The target is a phosphopantetheine binding protein from Pseudomonadota, possibly a single domain of it: MNTTTVNQARDIVKKSIIDVLEIEEINNNDDFFNVGGCSLTALDVIEKINEQTGKKIPLREFLSDPTPDALAEILCDMKQ

The starting binder is a 118-residue nanobody: QVQLVESGGGLVQAGGSLRLSCAASGSVSSIKIMGWYRQAPGKERELVAAIFISTGRQYYADSVKGRFTISRDNAKNTVYLQMNSLKPEDTAVYYCAAQIRGTGKEYWGQGTQVTVSS

Predicted complex (target, then binder):
């Protein structure tokens, strides 16, 4: 991730959630569970993000604040 | 529709072992992930272990790593949870769950009680 890292990370998170849940959209502060997510689909999203970024978010951290904004910040703070 | 039937729960002494089974029937070819949740009295339901059907990739909660093993018998559409070195803290109702084709919906079994006495 480089100079646009947070925005790129957020876009990756949102697309991953959209694809896994087969929904039309998700807002930056929407809670993953409120848009139809569950712990099993969270694992799927984590794997999809890992495939694109090389970064695997621990499920516990994903579940603690499961919004695109929060997950993007986690991705930006992680090392590959 | 998918139907899940659990078996294998029971009472066991601390340090003992149990093996849970979850047989899936119905539209089983659509299952993407199968797993085990547990819920102890007064606590939130937590995902304990999961297995991705196509890749065999496994997930374990930190509290059970090294003690529990999830596996699948491809021929029987059955998922197992081998629980070793059981602790009183593992006492809970264990639920099998399945996620199909990336929807937010989960199918659940009836639950099976696991009680670990000290």
């Amino acid at each position: 991730m480089n100079t646009t890292t947070v925005n790129q990370a957020r876009d990756i998170v949102k697309k991953s959630i959209i694809d896994v849940l087969e929904i039309e959209e998700i807002n930056n502060n929407d809670d993953f569970f409120n848009v139809g997510g569950c712990s099993l689909t969270a694992l799927d999203v984590i794997e999809k993000i890992n495939e694109q970024t090389g970064k695997k978010i621990p499920l516990r951290e994903f579940l603690s604040d499961p919004t695109p904004d929060a997950l993007a910040e986690i991705l930006c703070d992680m090392k590959q | 529709q998918v139907q899940l039937v659990e078996s294998g729960g029971g009472l066991v002494q601390a340090g003992g072992s149990l093996r849970l089974s979850c047989a899936a029937s119905g539209s089983v070819s659509s299952i993407k992930i199968m797993g085990w949740y547990r819920q102890a009295p007064g606590k939130e339901r937590e995902l304990v272990a999961a297995i991705f059907i196509s890749t065999g990739r496994q997930y374990y909660a930190d509290s059970v790593k090294g003690r529990f093993t999830i596996s699948r018998d491809n021929a029987k559409n059955t998922v197992y949870l081998q629980m070793n070195s059981l602790k009183p803290e593992d006492t809970a109702v264990y639920y099998c769950a399945a996620q199909i084709r990336g929807t937010g919906k989960e199918y659940w079994g009836q639950g099976t009680q696991v009680t670990v006495s000290s």

The site on the target combines helical residues (Val20, Leu21, Val35, Ser39, Leu40, Thr41, Leu43, Asp44, Glu47 and Leu59) with loop residues (Glu22, Ile23, Gly36 and Cys38). Numbering runs sequentially along each chain and follows no antibody scheme. Every structure and every effect on binding here is computed by a model, not measured. Each trial makes substitutions in the parent sequence, meaning the best nanobody so far, and is judged against it.

Problem: Would you expect Ile33Met to loosen the nanobody's hold on the target?

Solution: Yes, the predicted hold loosens. In the parent sequence, Ile33 of CDR1 rests against the target's Leu40. Methionine is also hydrophobic, but it is longer, unbranched and more flexible, and the model cannot place this variant with confidence. Shape may matter here as much as greasiness.

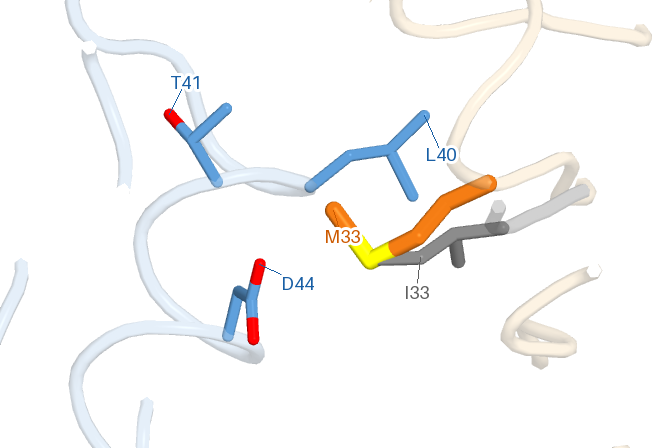
Ile33Met beside target Leu40, Thr41 and Asp44, with the old side chain gray, the new one orange and target residues blue. Dashes in these pictures mark polar contacts in a single prediction; the text follows the consensus of the predictions, so the two can differ.

Problem: Gln99Val + Arg101Pro: good idea or bad idea for binding?

Solution: Good idea, as predicted affinity rises. Both positions lie in CDR3. Val99 sits against the target's Leu40 and Thr41 just as glutamine did, and Pro101, like the arginine, only grazes target Glu22. Valine may suit the leucine better, and proline may stiffen the loop, but the contacts cannot say which matters. Both join the parent sequence.

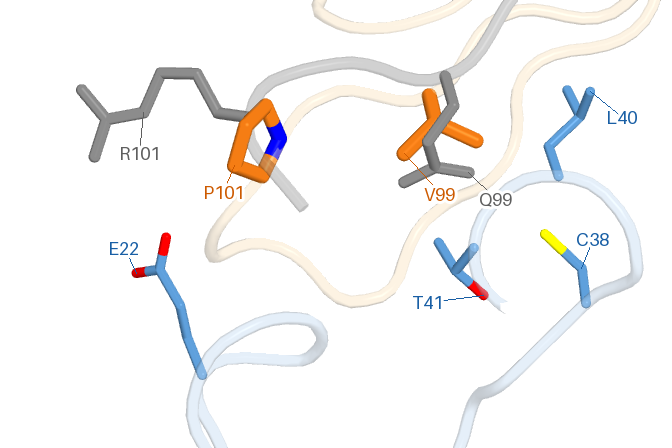
Gln99Val + Arg101Pro with target Glu22, Cys38, Leu40 and Thr41.

Problem: Does Ile33Gly + Phe52Gln make binding stronger or weaker?

Solution: Weaker, the model predicts. Gly33 hardly reaches the target's Leu40. In CDR2, Phe52 lies against target Leu43 and Asp44, whereas glutamine just brushes Asp44. The nanobody's Lys32 also loses its salt bridge to Asp44, and its framework Tyr37 loses both packing and a hydrogen bond with Leu40. Stripping away hydrophobic surface is the likely cost, though the share of each substitution is unknown.

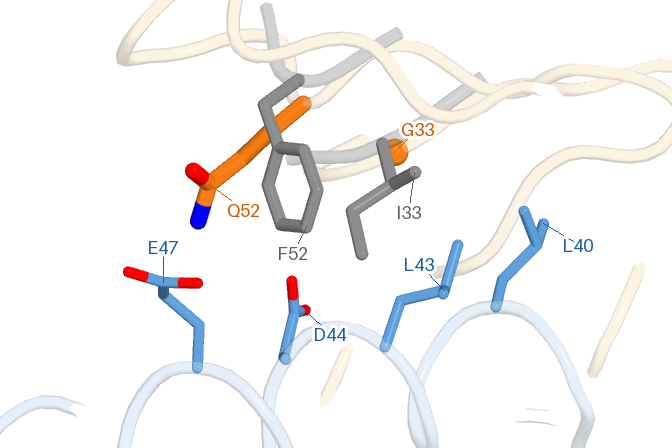
Ile33Gly + Phe52Gln with target Leu40, Leu43, Asp44 and Glu47.

Problem: Should Gly35Phe + Arg57Leu loosen the hold?

Solution: Yes, the modelled hold is far looser. Gly35 of CDR1 sits at the edge of contact with the target's Leu40, and Arg57 of CDR2 forms a salt bridge with target Glu47. The variant has no reliable docked position. A phenyl ring may not fit where glycine was, and leucine cannot pair with a charge, so either could be responsible.

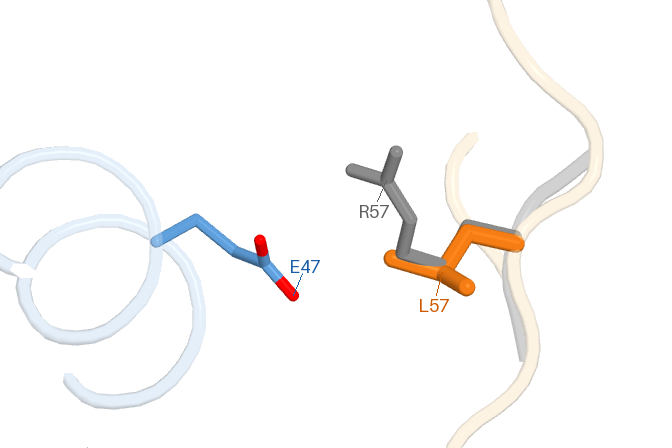
Arg57Leu near target Glu47, with the variant laid onto the earlier design's pose.

Problem: Is Thr103Ser a good idea or a bad one?

Solution: Neither, really, since predicted binding holds steady. This CDR3 position makes no consistent contact with the target as either residue, so dropping a methyl group seems to matter little. The parent sequence keeps threonine.

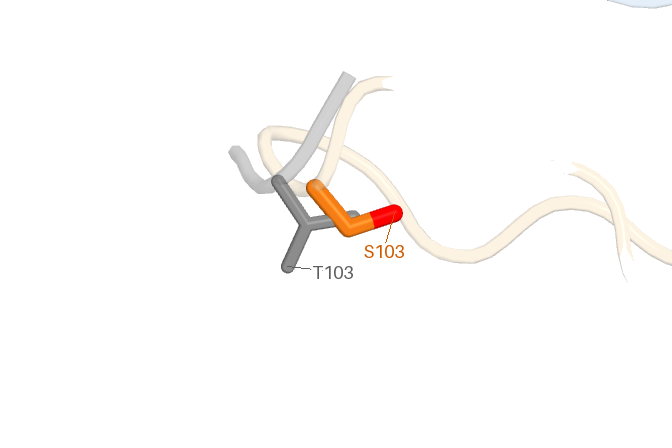
Thr103Ser, with no target residue close enough to be drawn.

Problem: Pick the word for the Ile33Thr variant's binding: stronger or weaker?

Solution: Weaker, and by a wide predicted margin. Threonine still meets the target's Leu40 and adds a hydrogen bond to target Asp44, but the nanobody's Lys32 loses its salt bridge to that same aspartate. A new hydrogen bond is not automatically a gain. Taken with the methionine and glycine variants, this suggests that position 33 needs isoleucine's branched, wholly nonpolar bulk.

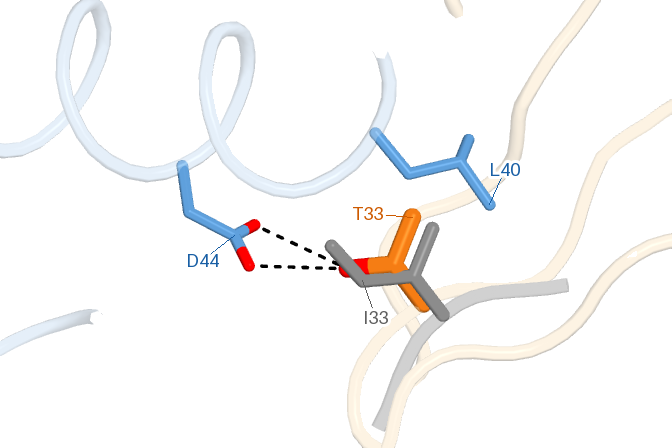
Ile33Thr with target Leu40 and Asp44.

Problem: Would you expect Gly102Ser to loosen the grip?

Solution: Yes, the computed grip slackens. Either residue at this CDR3 position only skims the target's Glu22, so the contacts do not explain the drop. Glycine can adopt backbone angles that other residues resist, and the loop may depend on that.

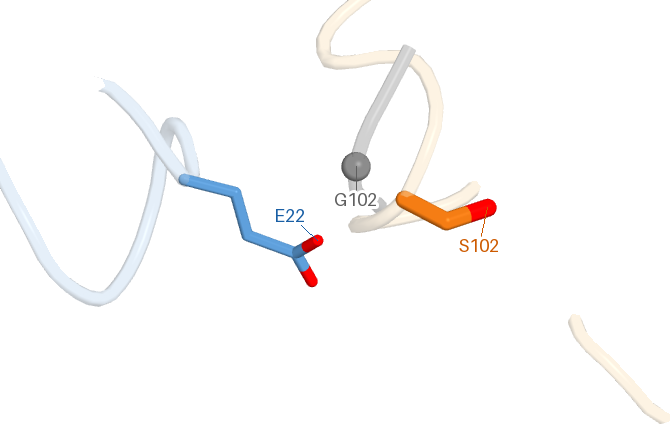
Gly102Ser beside target Glu22.

Problem: Ala50Thr: good or bad for binding?

Solution: Bad, with a steep fall in predicted affinity. Ala50 of CDR2 lightly touches the target's Leu40 and Leu43, and with threonine there the model finds no convincing complex. A light contact need not mean spare room: a branched, polar side chain probably crowds these leucines or the nanobody residues around them.

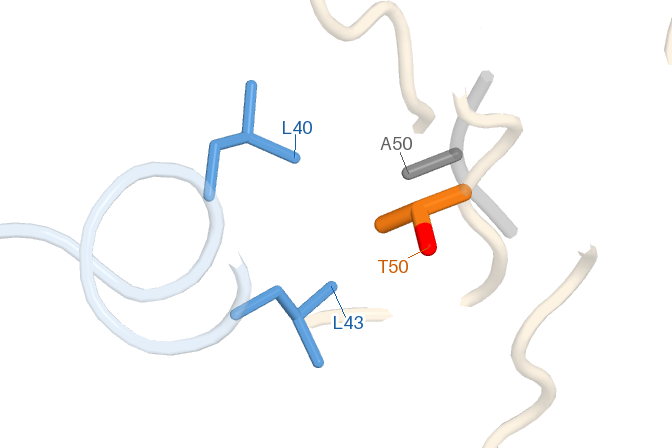
Ala50Thr with target Leu40 and Leu43.

Problem: Stronger or weaker binding for Tyr59Lys?

Solution: Much weaker, by prediction. Tyr59 of CDR2 lays its ring against the target's Leu43 and Leu59. The lysine variant's placement is uncertain, but a thin, charged chain is plausibly a poor replacement for a broad ring on a hydrophobic patch.

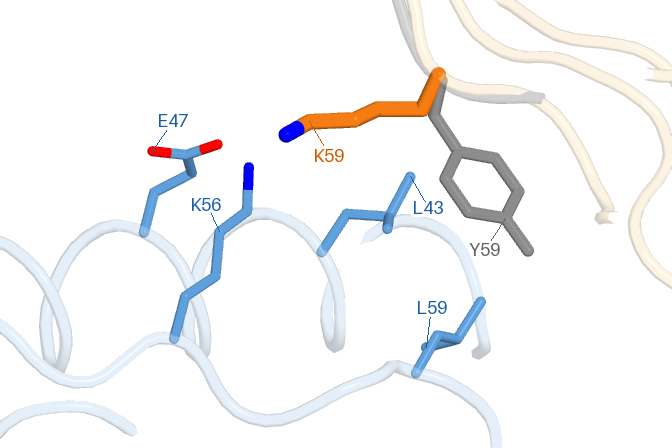
Tyr59Lys with target Leu43, Glu47, Lys56 and Leu59, the variant laid onto the earlier design's pose.

Problem: Will Tyr59Pro + Ala97Ser loosen the hold?

Solution: Yes, the predicted hold loosens greatly, and again no trustworthy pose emerges. Proline removes the aromatic cover over target Leu43 and Leu59 and may distort the nanobody's backbone. Serine adds a hydroxyl where Ala97 of CDR3 just reaches target Leu40. The result agrees with a need for tyrosine at 59, but says little about Ala97Ser alone.

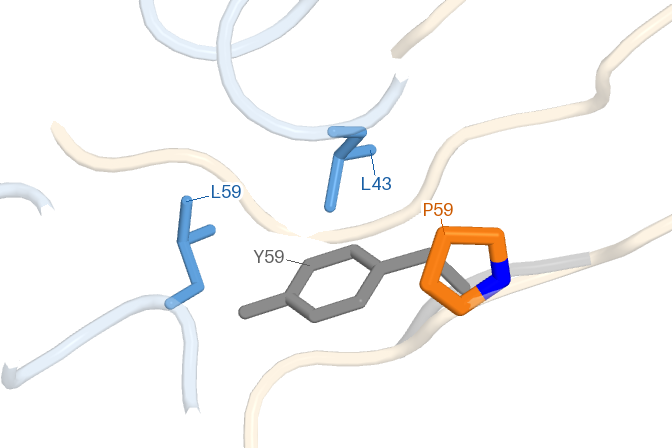
Tyr59Pro with target Leu43 and Leu59, the variant laid onto the earlier design's pose.

Problem: Good idea or bad idea: Glu106Met?

Solution: Neither, as modelled binding stays about level. Glu106 of CDR3 leans on the target's Cys38. Methionine keeps that contact and extends to target Leu40, while the nanobody's Tyr37 gains a hydrogen bond to target Ser39. The extra contacts bring no clear benefit, and the glutamate stays.

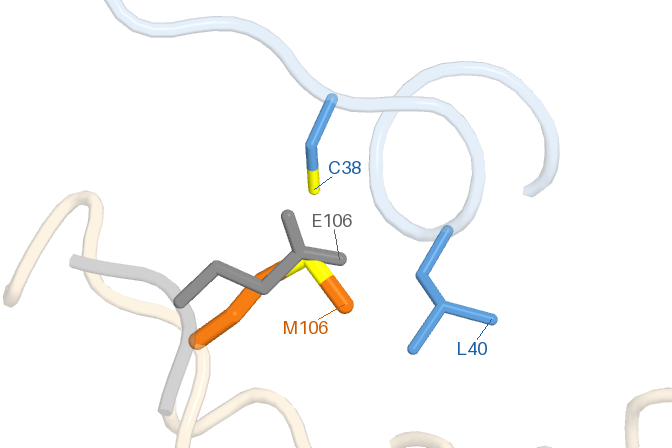
Glu106Met with target Cys38 and Leu40.

Problem: Which word fits the Lys32Tyr variant's binding, stronger or weaker?

Solution: Stronger, in the model. This CDR1 position trades its salt bridge with the target's Asp44 for a hydrogen bond and ring packing against the same residue. Over in CDR3, Thr103 now hydrogen-bonds to the backbone of target Leu21 through both its main chain and its side chain. The tyrosine may help that loop settle onto the target. It is carried forward.

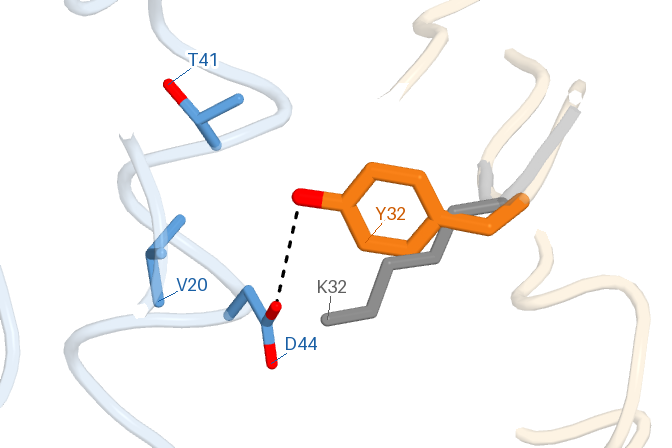
Lys32Tyr with target Val20, Thr41 and Asp44.

Problem: With Tyr32 in place, would you expect Thr103Ser to loosen the hold?

Solution: No, it is predicted to tighten it. Ser103 keeps the main-chain hydrogen bond to the target's Leu21, while its hydroxyl switches to the backbone of target Val35. The nanobody's Gly104 gains a main-chain bond to target Gly36, and its Tyr37 bonds to the backbone of target Ser39. The same substitution was neutral earlier, presumably because the missing methyl matters only once the loop lies against the target. Ser103 enters the parent sequence.

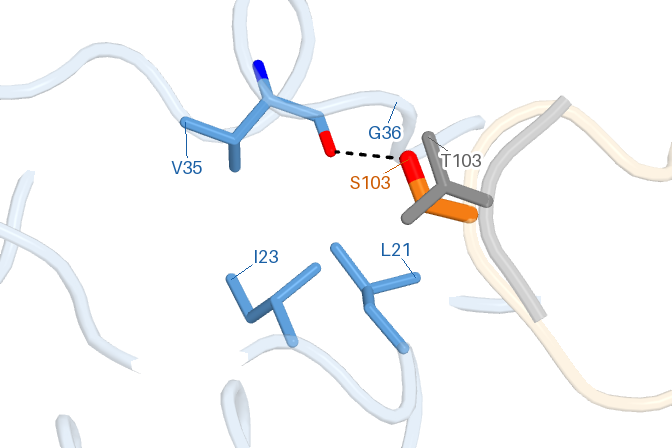
Thr103Ser with target Leu21, Ile23, Val35 and Gly36.

Problem: Is Arg57Thr + Val99Arg a good move or a bad one?

Solution: A bad one, as computed binding drops sharply. Thr57 scarcely reaches the target's Glu47, and the salt bridge is gone. Arg99 gives up target Leu40, lying along Cys38 and Thr41 and bonding to the backbone of Gly36. The nanobody's Gly104 loses its own bond to Gly36, and its Tyr37 loses the bond to Ser39. Arg99 may be displacing the loop, but that cannot be separated from the lost charge pair.

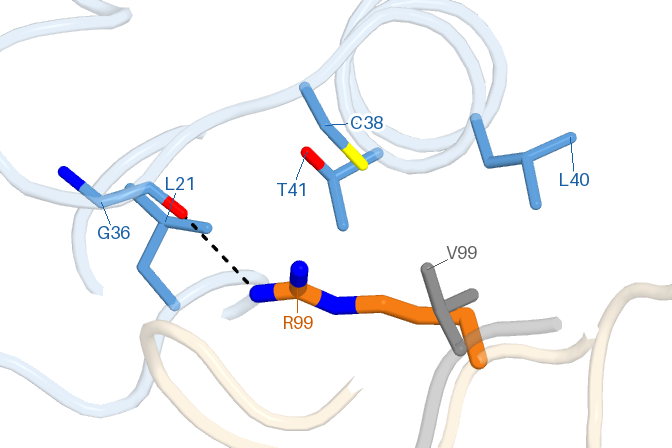
Val99Arg with target Leu21, Gly36, Cys38, Leu40 and Thr41.

Problem: Does Gly102Val + Gly104Gln bind more strongly or more weakly?

Solution: Far more weakly, according to the prediction. Gly102 brushes the target's Val20, Leu21 and Glu22, while valine brushes only Glu22. Gln104 lies against Val20 and Leu21 and bonds to the Val20 backbone, in place of the glycine's bond to target Gly36. The nanobody's Ser103 loses both its hydrogen bonds, and its Tyr32 no longer rests on target Asp44. Side chains at one or both positions probably push the loop out of its close fit.

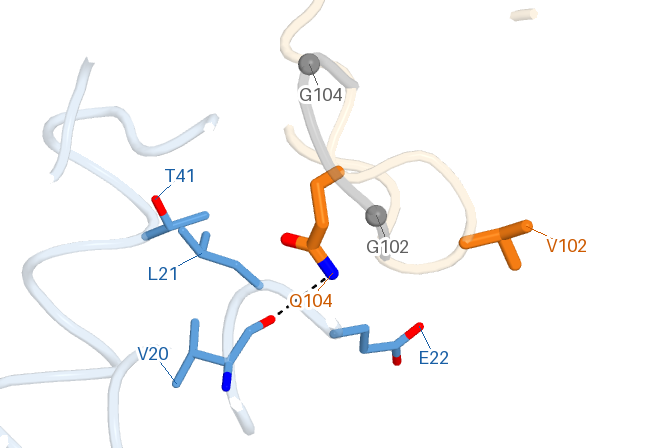
Gly102Val + Gly104Gln with target Val20, Leu21, Glu22 and Thr41, the old binder laid onto the new pose.

Problem: Would you expect Val99Trp to loosen the nanobody's grip?

Solution: Yes, the predicted grip is much looser. Tryptophan contacts the target's Leu40 and Thr41, as valine does. However, the nanobody's Ser103 loses its bonds to target Leu21 and Val35, and framework Leu47 comes away from target Leu59. Like arginine, tryptophan appears too large to let CDR3 lie close.

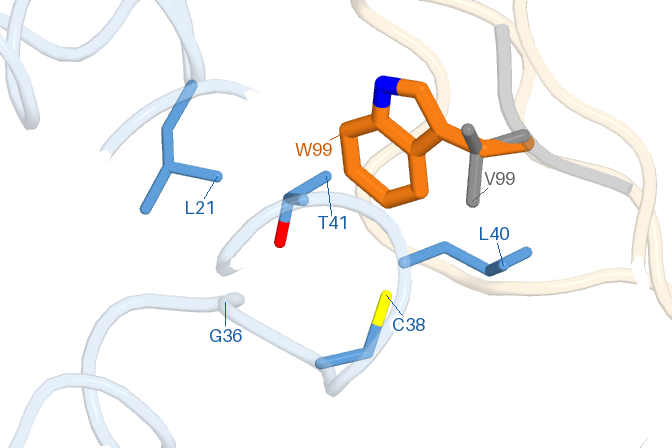
Val99Trp with target Leu21, Gly36, Cys38, Leu40 and Thr41.

The best design carries Lys32Tyr + Gln99Val + Arg101Pro + Thr103Ser. It has a confidently modelled interface and is predicted to bind far better than the starting nanobody: QVQLVESGGGLVQAGGSLRLSCAASGSVSSIYIMGWYRQAPGKERELVAAIFISTGRQYYADSVKGRFTISRDNAKNTVYLQMNSLKPEDTAVYYCAAVIPGSGKEYWGQGTQVTVSS

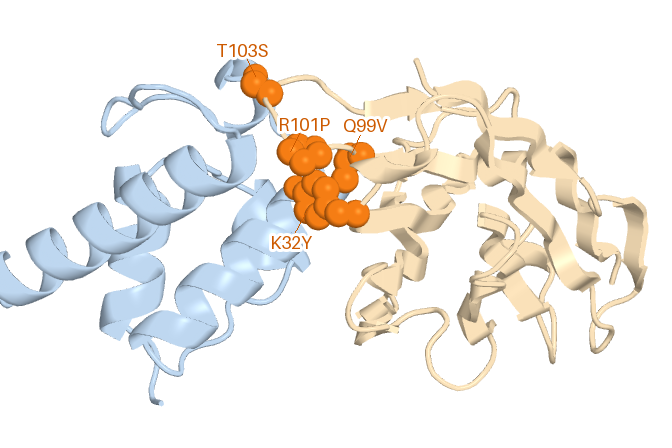
The whole final complex, with the target pale blue, the binder pale orange and the side chains that differ from the start as orange spheres.

The predictions favor a binder that covers the target's Leu40, Leu43 and Leu59 with well-fitted hydrophobic and aromatic side chains. Here those are Ile33, Phe52, Tyr59 and a compact Val99, together with the framework's Tyr37 and Leu47. On the acidic edge, tyrosine at binder position 32 suits target Asp44 better than lysine. Arg57 pairs with target Glu47 and looks worth keeping, although it was never changed alone.

They also favor a CDR3 tip made of small residues, Gly102, Ser103 and Gly104, which lets the loop hydrogen-bond to the target's backbone at Leu21, Val35 and Gly36. Binder position 106 accepts glutamate or methionine. The changes to avoid are polar or flexible replacements for Ile33, loss of the ring at 59, and added bulk at 50, 99 or the CDR3 glycines, with Gly35 also safest left small.